Scientist: The target is a DUF4937 domain-containing protein from Lentzea, possibly just one domain of it: MLIKWVRCEVTDPAAFDRGQRGWGALAGLPGFLGQRGGWGEQGIAHVVAFWRSADDHAAFLAGPHDALAAAQRGTYGEIEVRLFEGDPALVASDLRCVTGEVVALEPSWTVPPAV

The starting antibody Fv, numbered sequentially along each chain, is: VH: EVQLQQSGPELEKPGASVKISCMASGYTFEDYAINWVKQSNGKSLEWIGNIDPNIDKTRYNQKFKDKATLTVDKSSSTAYMQLKSLTSEDSAVYYCARSPLDDDPGRPFDYWGQGTSVTVSS VL: DIVMTQSPATLSVTPGDRVSLSCRASQSISSYIHWYQQKSHESPRLLIKYGAPTDIPSRFSGSGSGSDFTLSINSVEPEDVGVYYCQNGVSDVPTFGSGTKLEIK

Co-folded model of the target and the binder:
């Protein structure tokens, strides 16, 4: 299973938060297994997404990703994306094992998988 | 319409430097990376590097890090590549190309400039 | 670096032919692959991103996952003459195949 970690150095927290609330469309996508995120230290935002496979994530990048991401462009300076093989069930809610720091979760950024 | 307009052909002597421009229009310049690609003999494509115009951050292919310098002028929506210490091996067509900035793996180059021919004569 | 190997180097065809252009990655790249078309005296044009068509004619399609990929043209037209490149879509250093030249015989 695929774990996607996004790290943003946020320059406009209110606008970033507003855009991050718009990712609910993920819930219906093939292979999407959930997403959580929140604030780290020093204006860093973390988002961790879970995918059944890299192929499902590639299909997302070919399709709706860019439209969803456009809502947040201009709200951060640096962005870093990392992809890992891993088991989502082993990722604690504070996301520390992925991000390297305790993340203060934002419940409004959580996107569950569709049932 | 998204357009990347490059500067015209260059003819230079060995040891000289050249600076190629790439003027972007039809989109928000700071939202996309500008990549530079070398095409040798009308065939081989090699990525030189890119620049994030929002934060002025560059990344280089190790092969080109001592050859190319990438810069931007945000006020004119223009990217530049300077090639130094030219040799005949630098004779090629050079393209600028746009890619998404979000650092997802394997960025597609969705729009390309028309190319700039550089010829280094002895 | 991921090496992208394309074959054949040149493919001579008749209009209406179904053709397949091969691209092989030196390691698995899942479906993270892009394809470009370069016509004579033009810059490259993105055809396929992440294995899926962009806004291109329906006769073009991409297939494959892992390390073996195919660009297919189900009925070649004269305007399809050019060189086709694959690109790995997974590494921090983009790498291209050497290209397949498509010619009309």
């Amino acid at each position: 299973m695929l774990i996607k970690w996004v790290r943003c150095e946020v320059t406009d927290p209110a606008a970033f938060d507003r855009g991050q609330r718009g990712w609910g469309a993920l819930a219906g996508l093939p292979g999407f297994l959930g997403q959580r995120g929140g604030w780290g230290e020093q204006g860093i935002a973390h988002v961790v997404a879970f995918w059944r496979s890299a192929d499902d994530h590639a299909a997302f990048l070919a399709g709706p990703h860019d439209a969803l991401a456009a809502a947040q462009r201009g709200t951060y300076g640096e962005i870093e994306v990392r992809l890992f093989e891993g088991d989502p069930a082993l990722v604690a809610s504070d996301l520390r094992c992925v991000t390297g720091e305790v993340v203060a979760l934002e419940p409004s950024w959580t996107v569950p998988p569709a049932v | 319409e998204v357009q990347l307009q490059q500067s015209g052909p260059e003819l230079e002597k060995p040891g000289a430097s050249v600076k190629i421009s790439c003027m972007a229009s039809g989109y928000t310049f700071e939202d996309y990376a500008i990549n530079w690609v070398k095409q040798s003999n009308g065939k081989s494509l090699e990525w030189i590097g890119n620049i994030d115009p929002n934060i002025d951050k560059t990344r280089y292919n190790q092969k080109f890090k001592d050859k190319a310098t990438l810069t931007v002028d945000k006020s004119s929506s223009t990217a530049y590549m300077q090639l130094k210490s030219l040799t005949s091996e630098d004779s090629a067509v050079y393209y600028c190309a746009r890619s998404p900035l979000d650092d997802d793996p394997g960025r597609p180059f969705d729009y390309w400039g028309q190319g700039t021919s550089v010829t280094v004569s002895s | 670096d991921i090496v992208m190997t394309q074959s054949p180097a040149t493919l001579s065809v008749t209009p209406g032919d179904r053709v397949s252009l091969s691209c092989r990655a030196s390691q698995s790249i899942s479906s993270y692959i892009h394809w470009y078309q370069q016509k004579s005296h033009e810059s490259p044009r993105l055809l396929i991103k992440y294995g899926a068509p962009t806004d291109i004619p329906s006769r073009f399609s991409g297939s494959g996952s892992g390390s073996d990929f195919t660009l297919s043209i189900n009925s070649v037209e004269p305007e399809d003459v050019g060189v086709y490149y694959c690109q790995n879509g997974v590494s921090d250093v983009p790498t291209f195949g050497s290209g397949t030249k498509l010619e009309i015989k």

Colleague: Every structure and outcome here is a computed prediction, with no binding measurements behind it.

Scientist: What happens with VH E30T, D52N and D56G plus VL V90I?

Colleague: Together they are expected to help, and this mutant becomes the working design. In CDR-H2, Asp52 only grazes the target's Gly77, whereas Asn52 hydrogen-bonds to its backbone, plausibly because an amide can donate to a carbonyl. The other changed positions make no steady contact. VH Tyr32 also gains a hydrogen bond to target Arg73, and VH Lys57 a salt bridge to target Glu80. No single change can take the credit.

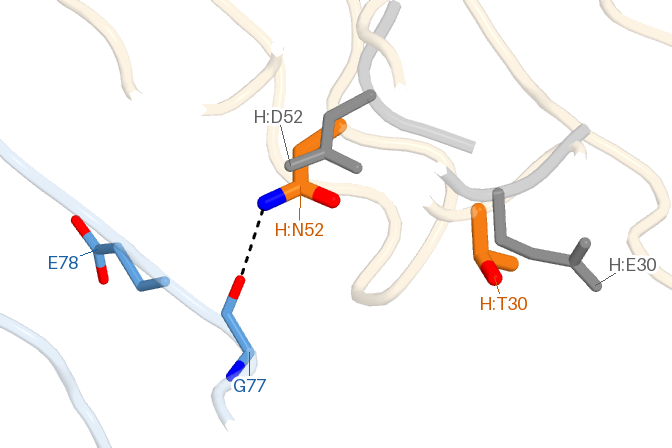
VH D52N and E30T are shown with target Gly77 and Glu78, with old side chains gray, new ones orange and target residues blue. Throughout, dashed lines are the polar contacts of just the one model drawn; some don't hold up in repeat predictions, and the text doesn't count them.

Scientist: What about VH P105V, in CDR-H3?

Colleague: It is expected to make little difference, so proline stays. Pro105 rests against the target's Leu83, while valine lies against nearby Val81. That looks like an even trade of hydrophobic contacts, and new salt bridges elsewhere in the loop bring no net gain.

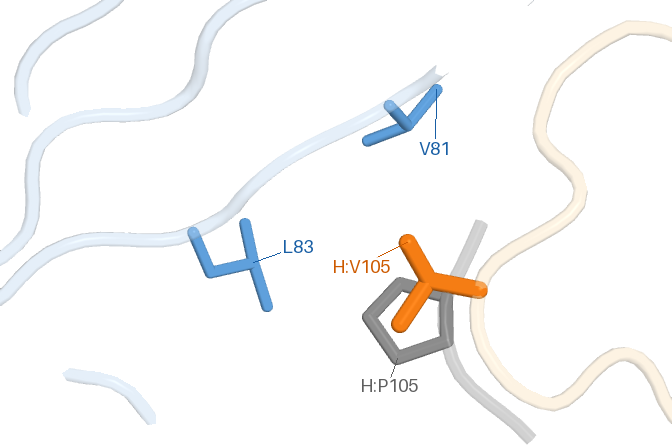
VH P105V is shown with target Val81 and Leu83.

Scientist: And VH N54G with D104T?

Colleague: This pair is expected to help, and both changes are carried forward. Gly54 gives up the asparagine's hydrogen bond to the backbone of target Tyr76. In CDR-H3, Asp104 touches target Val81, while threonine reaches Leu83 too. An uncharged side chain may suit those greasy strand residues better, though its effect can't be separated from the glycine's.

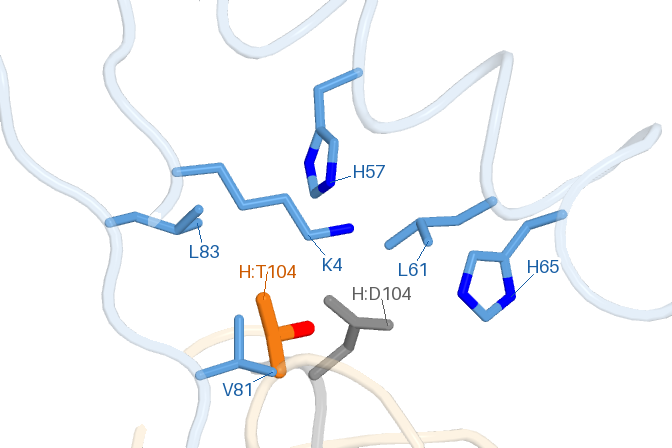
VH D104T is shown with target Lys4, His57, Leu61, His65, Val81 and Leu83.

Scientist: How does VH R107S fare?

Colleague: The expected effect is neutral, and arginine stays. Serine loses the salt bridge from this CDR-H3 position to target Asp66, while VL Tyr32 picks up contact with target Leu83. The bridge seems dispensable.

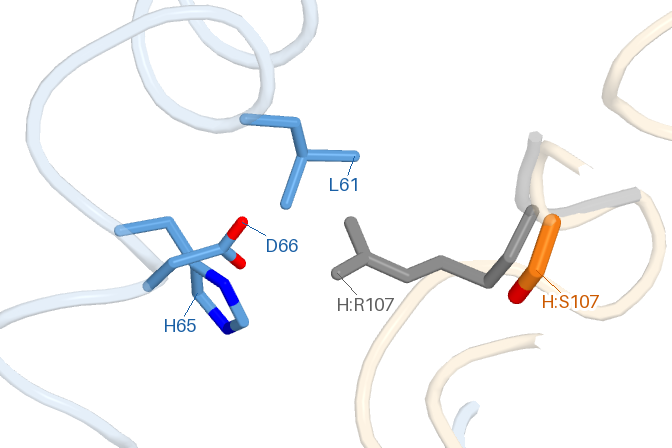
VH R107S is shown with target Leu61, His65 and Asp66.

Scientist: What does VL S31K do in CDR-L1?

Colleague: No real change is expected, so we keep serine. It hydrogen-bonds to target Asp55 through both backbone and side chain. Lysine preserves the backbone bond and leans against Asp55, but forms no salt bridge despite the opposite charge.

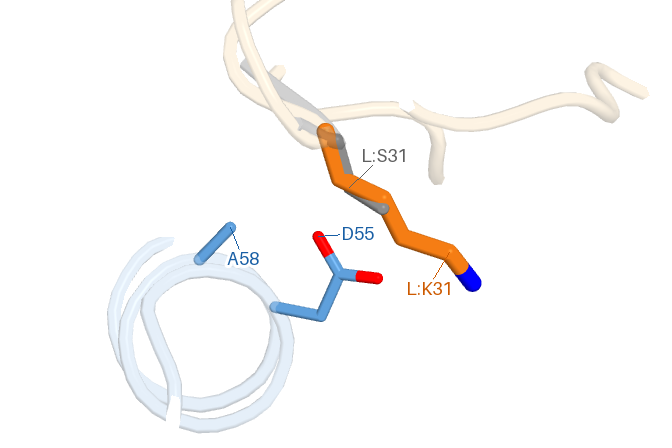
VL S31K is shown with target Asp55 and Ala58.

Scientist: Suppose we combine VH T104S and R107D with VL S30D and Y50E?

Colleague: That is expected to hurt badly, and none is kept. The mutant can't be placed on the target with confidence, so its contacts are unknown. In the working design, VL Tyr50 covers target Ala58, Leu61 and Ala62, a nonpolar helix face that glutamate would probably suit poorly. The new aspartates could also be repelled by target Asp55 and Asp66, but the blame can't be divided.

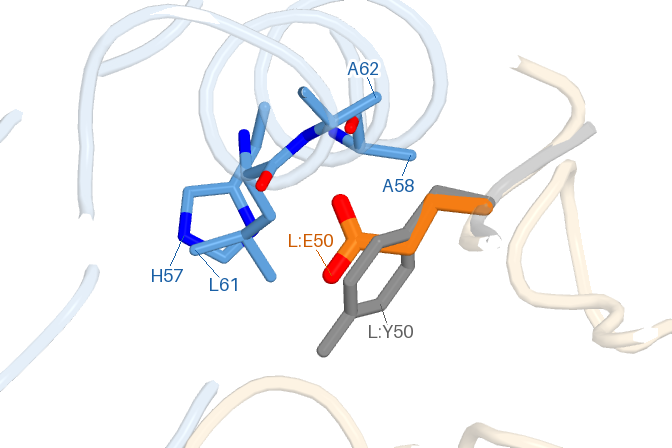
VL Y50E is shown with target His57, Ala58, Leu61 and Ala62, with the mutant laid onto the working design's pose.

Scientist: What about VH Y32T and P100R with VL S30N and Y32R?

Colleague: We expect these to hurt a great deal, so the working design stands. VH Thr32 loses the tyrosine's hydrogen bond to target Arg73, and VH Arg100 only skims target His65 and Asp66. VL Asn30 gains contact with target Ala54. VL Arg32 keeps the tyrosine's hydrogen bonds to the target's Ala54 backbone and His57, but covers less of that helix. Elsewhere, VH Asp102 loses its salt bridge to Arg73. The damage may well be shared.

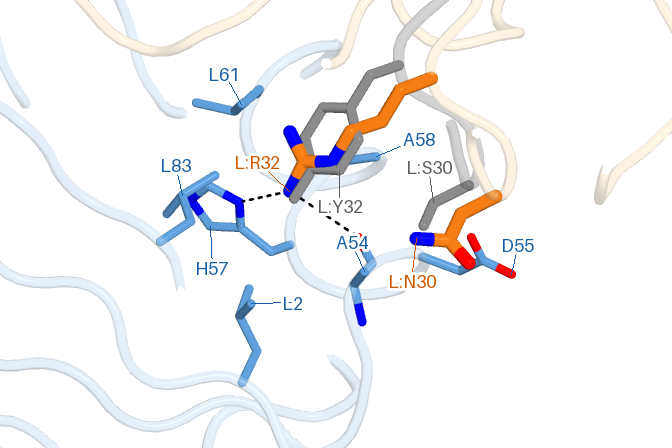
VL Y32R and S30N are shown with target Leu2, Ala54, Asp55, His57, Ala58, Leu61 and Leu83.

Scientist: And VH A33I, N52D and T104D with VL I90E?

Colleague: The set is expected to hurt and is dropped. VH Asp52 loses the bond to the target's Gly77 backbone, and VL Glu90 loses isoleucine's light touch on target Leu83. VH Asp104 forms a salt bridge with target Lys4, but also sets a charge against Leu61 and Val81, which may be costly. VH position 33 makes no steady contact either way.

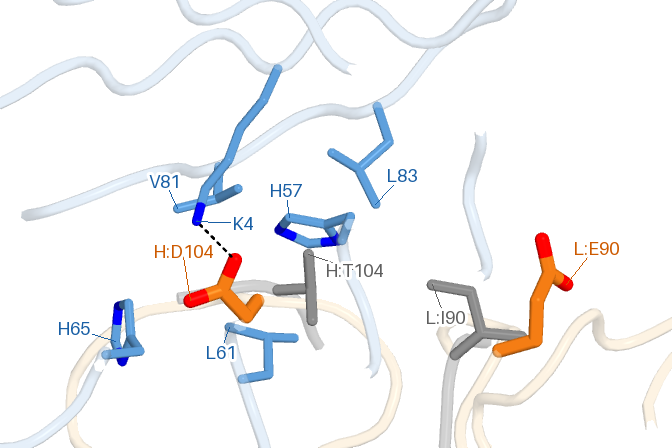
VH T104D and VL I90E are shown with target Lys4, His57, Leu61, His65, Val81 and Leu83.

Scientist: What does VH A33E do alone?

Colleague: It is expected to help, and joins the working design. Neither alanine nor glutamate at this CDR-H1 position steadily touches the target, so direct contact doesn't explain it. However, VH Asn52 gains a hydrogen bond to target Glu78, and VH Leu101 now bonds through its backbone to target Tyr76 and nestles against Ile79. Glutamate may act by repositioning the neighboring loops.

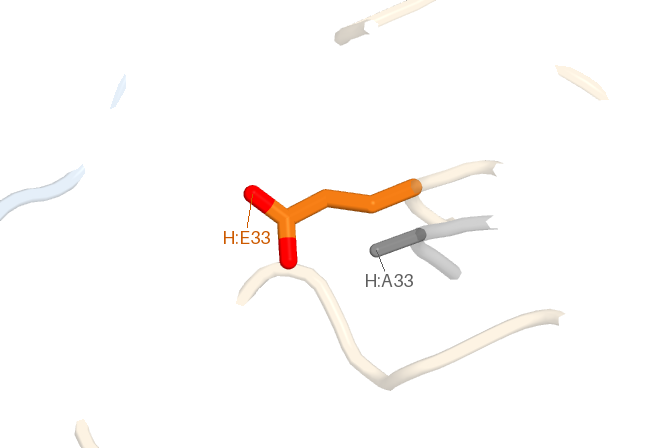
VH A33E is shown, with no target residue close enough to be drawn.

Scientist: How about VH D103V with VL Y32N?

Colleague: Those are expected to hurt, and neither stays. VH Asp103 sits among target Lys4, Val6, Trp23 and His65, with a salt bridge to the lysine and a hydrogen bond to the histidine. Valine can make neither, and just lies against Leu61 and His65. VL Asn32 only brushes target Ala58, giving up the tyrosine's broad contact. Either loss could be responsible.

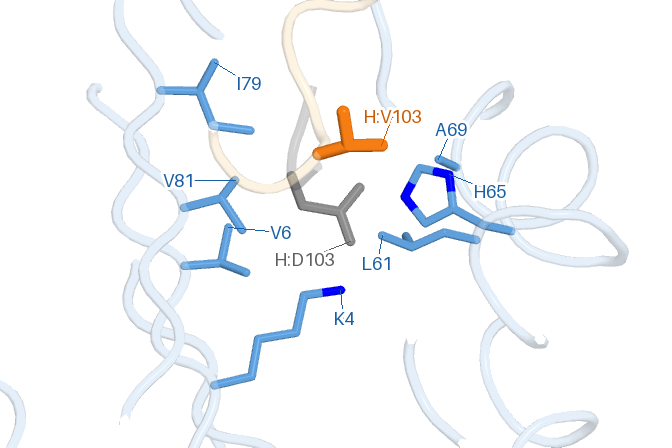
VH D103V is shown with target Lys4, Val6, Leu61, His65, Ala69, Ile79 and Val81.

Scientist: And VH D103T and R107W with VL K49W and A52R?

Colleague: They are expected to hurt severely, so all are left out. VH Thr103 loses the aspartate's bonds to target Lys4 and His65. VH Trp107 finds no steady partner, whereas arginine now bonds to the target's Ile79 backbone. In the VL framework, Trp49 trades a salt bridge with target Asp66 for contact with Ala62, and VL Arg52 meets target Ala59 and Ala62. These contacts apparently can't replace the polar pairings.

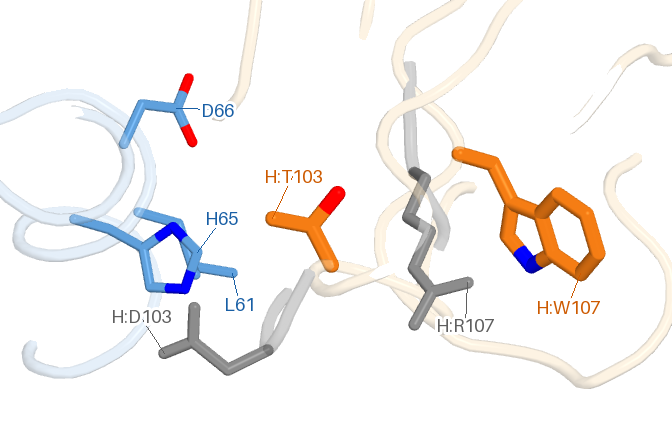
VH D103T and R107W are shown with target Leu61, His65 and Asp66, with the working design laid onto the mutant's pose.

Scientist: What of VH D31F, N52G, D102N and T104D?

Colleague: This combination is also expected to hurt greatly and isn't adopted. Phe31 keeps contact with target Arg73 and adds Gly74, but Gly52 loses the bonds to target Gly77 and Glu78. Asn102 removes a like charge near target Asp66, yet forfeits the salt bridge to Arg73. Asp104 touches target Val81 in place of Leu61 and His65. No one cause stands out.

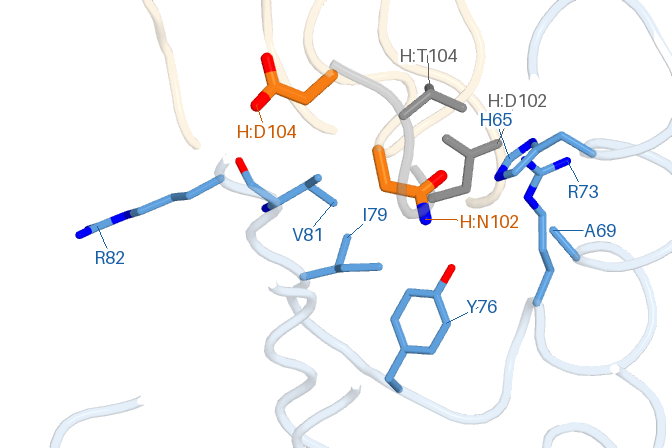
VH D102N and T104D are shown with target His65, Ala69, Arg73, Tyr76, Ile79, Val81 and Arg82.

Scientist: What happens with VL Y32V by itself?

Colleague: Valine is expected to hurt, so tyrosine remains. The tyrosine spans target Ala54, His57, Ala58, Leu61 and Leu83, and hydrogen-bonds to His57 and the Ala54 backbone. Valine makes no steady contact, and hydrogen bonds from VL Ser31 and Ser65 to target Asp55 go too. This lone change suggests that tyrosine's reach and polar tip matter.

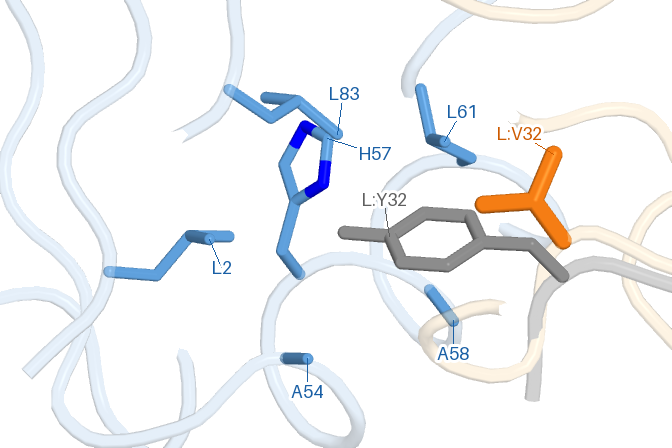
VL Y32V is shown with target Leu2, Ala54, His57, Ala58, Leu61 and Leu83.

Scientist: And VH T104Q?

Colleague: We expect it to neither help nor hurt, and threonine stays. Glutamine keeps the contact with target His65 but not Leu61, while VH Pro105 gains contact with target His57. The site seems to tolerate another neutral polar residue.

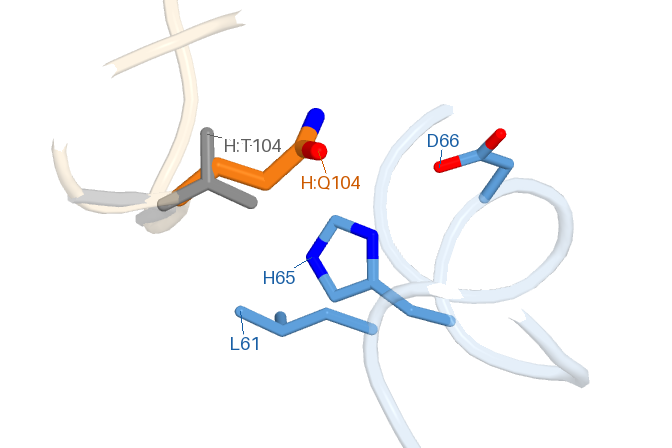
VH T104Q is shown with target Leu61, His65 and Asp66.

Scientist: Which design comes out best overall?

Colleague: The one carrying VH E30T, A33E, D52N, N54G, D56G and D104T with VL V90I. It is predicted to be far better than the start, with a confidently modelled interface: VH: EVQLQQSGPELEKPGASVKISCMASGYTFTDYEINWVKQSNGKSLEWIGNINPGIGKTRYNQKFKDKATLTVDKSSSTAYMQLKSLTSEDSAVYYCARSPLDDTPGRPFDYWGQGTSVTVSS VL: DIVMTQSPATLSVTPGDRVSLSCRASQSISSYIHWYQQKSHESPRLLIKYGAPTDIPSRFSGSGSGSDFTLSINSVEPEDVGVYYCQNGISDVPTFGSGTKLEIK

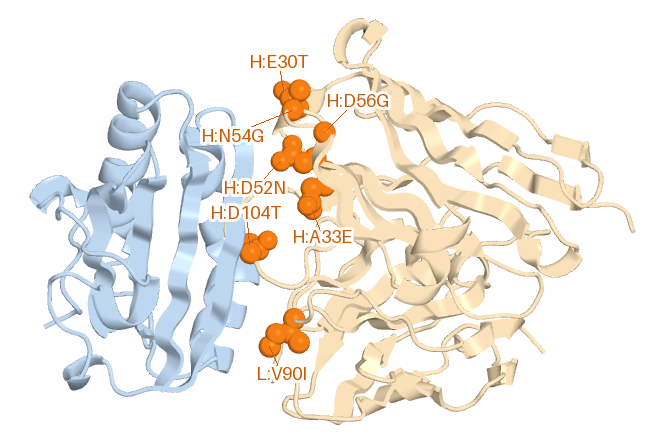
The whole final complex is shown with the target pale blue, the binder pale orange and side chains that differ from the start as orange spheres.

Scientist: So what does this target want from a binder?

Colleague: The predictions favor tyrosine at VL 32, covering and hydrogen-bonding to the target helix around His57. That is the clearest case, with VL Tyr50 against target Leu61 alongside it. From combined changes, they also favor VH Asp103 for target Lys4 and His65, VH Asp102 for Arg73, an amide at VH 52 for Gly77 and Glu78, and a neutral residue at VH 104. VH Glu33 seems to help indirectly, while VH 105, VH 107 and VL 31 each tolerate a substitute. The predictions argue against shrinking VL Tyr32 and, less firmly, against removing those polar pairings or placing acids on the target's nonpolar patches.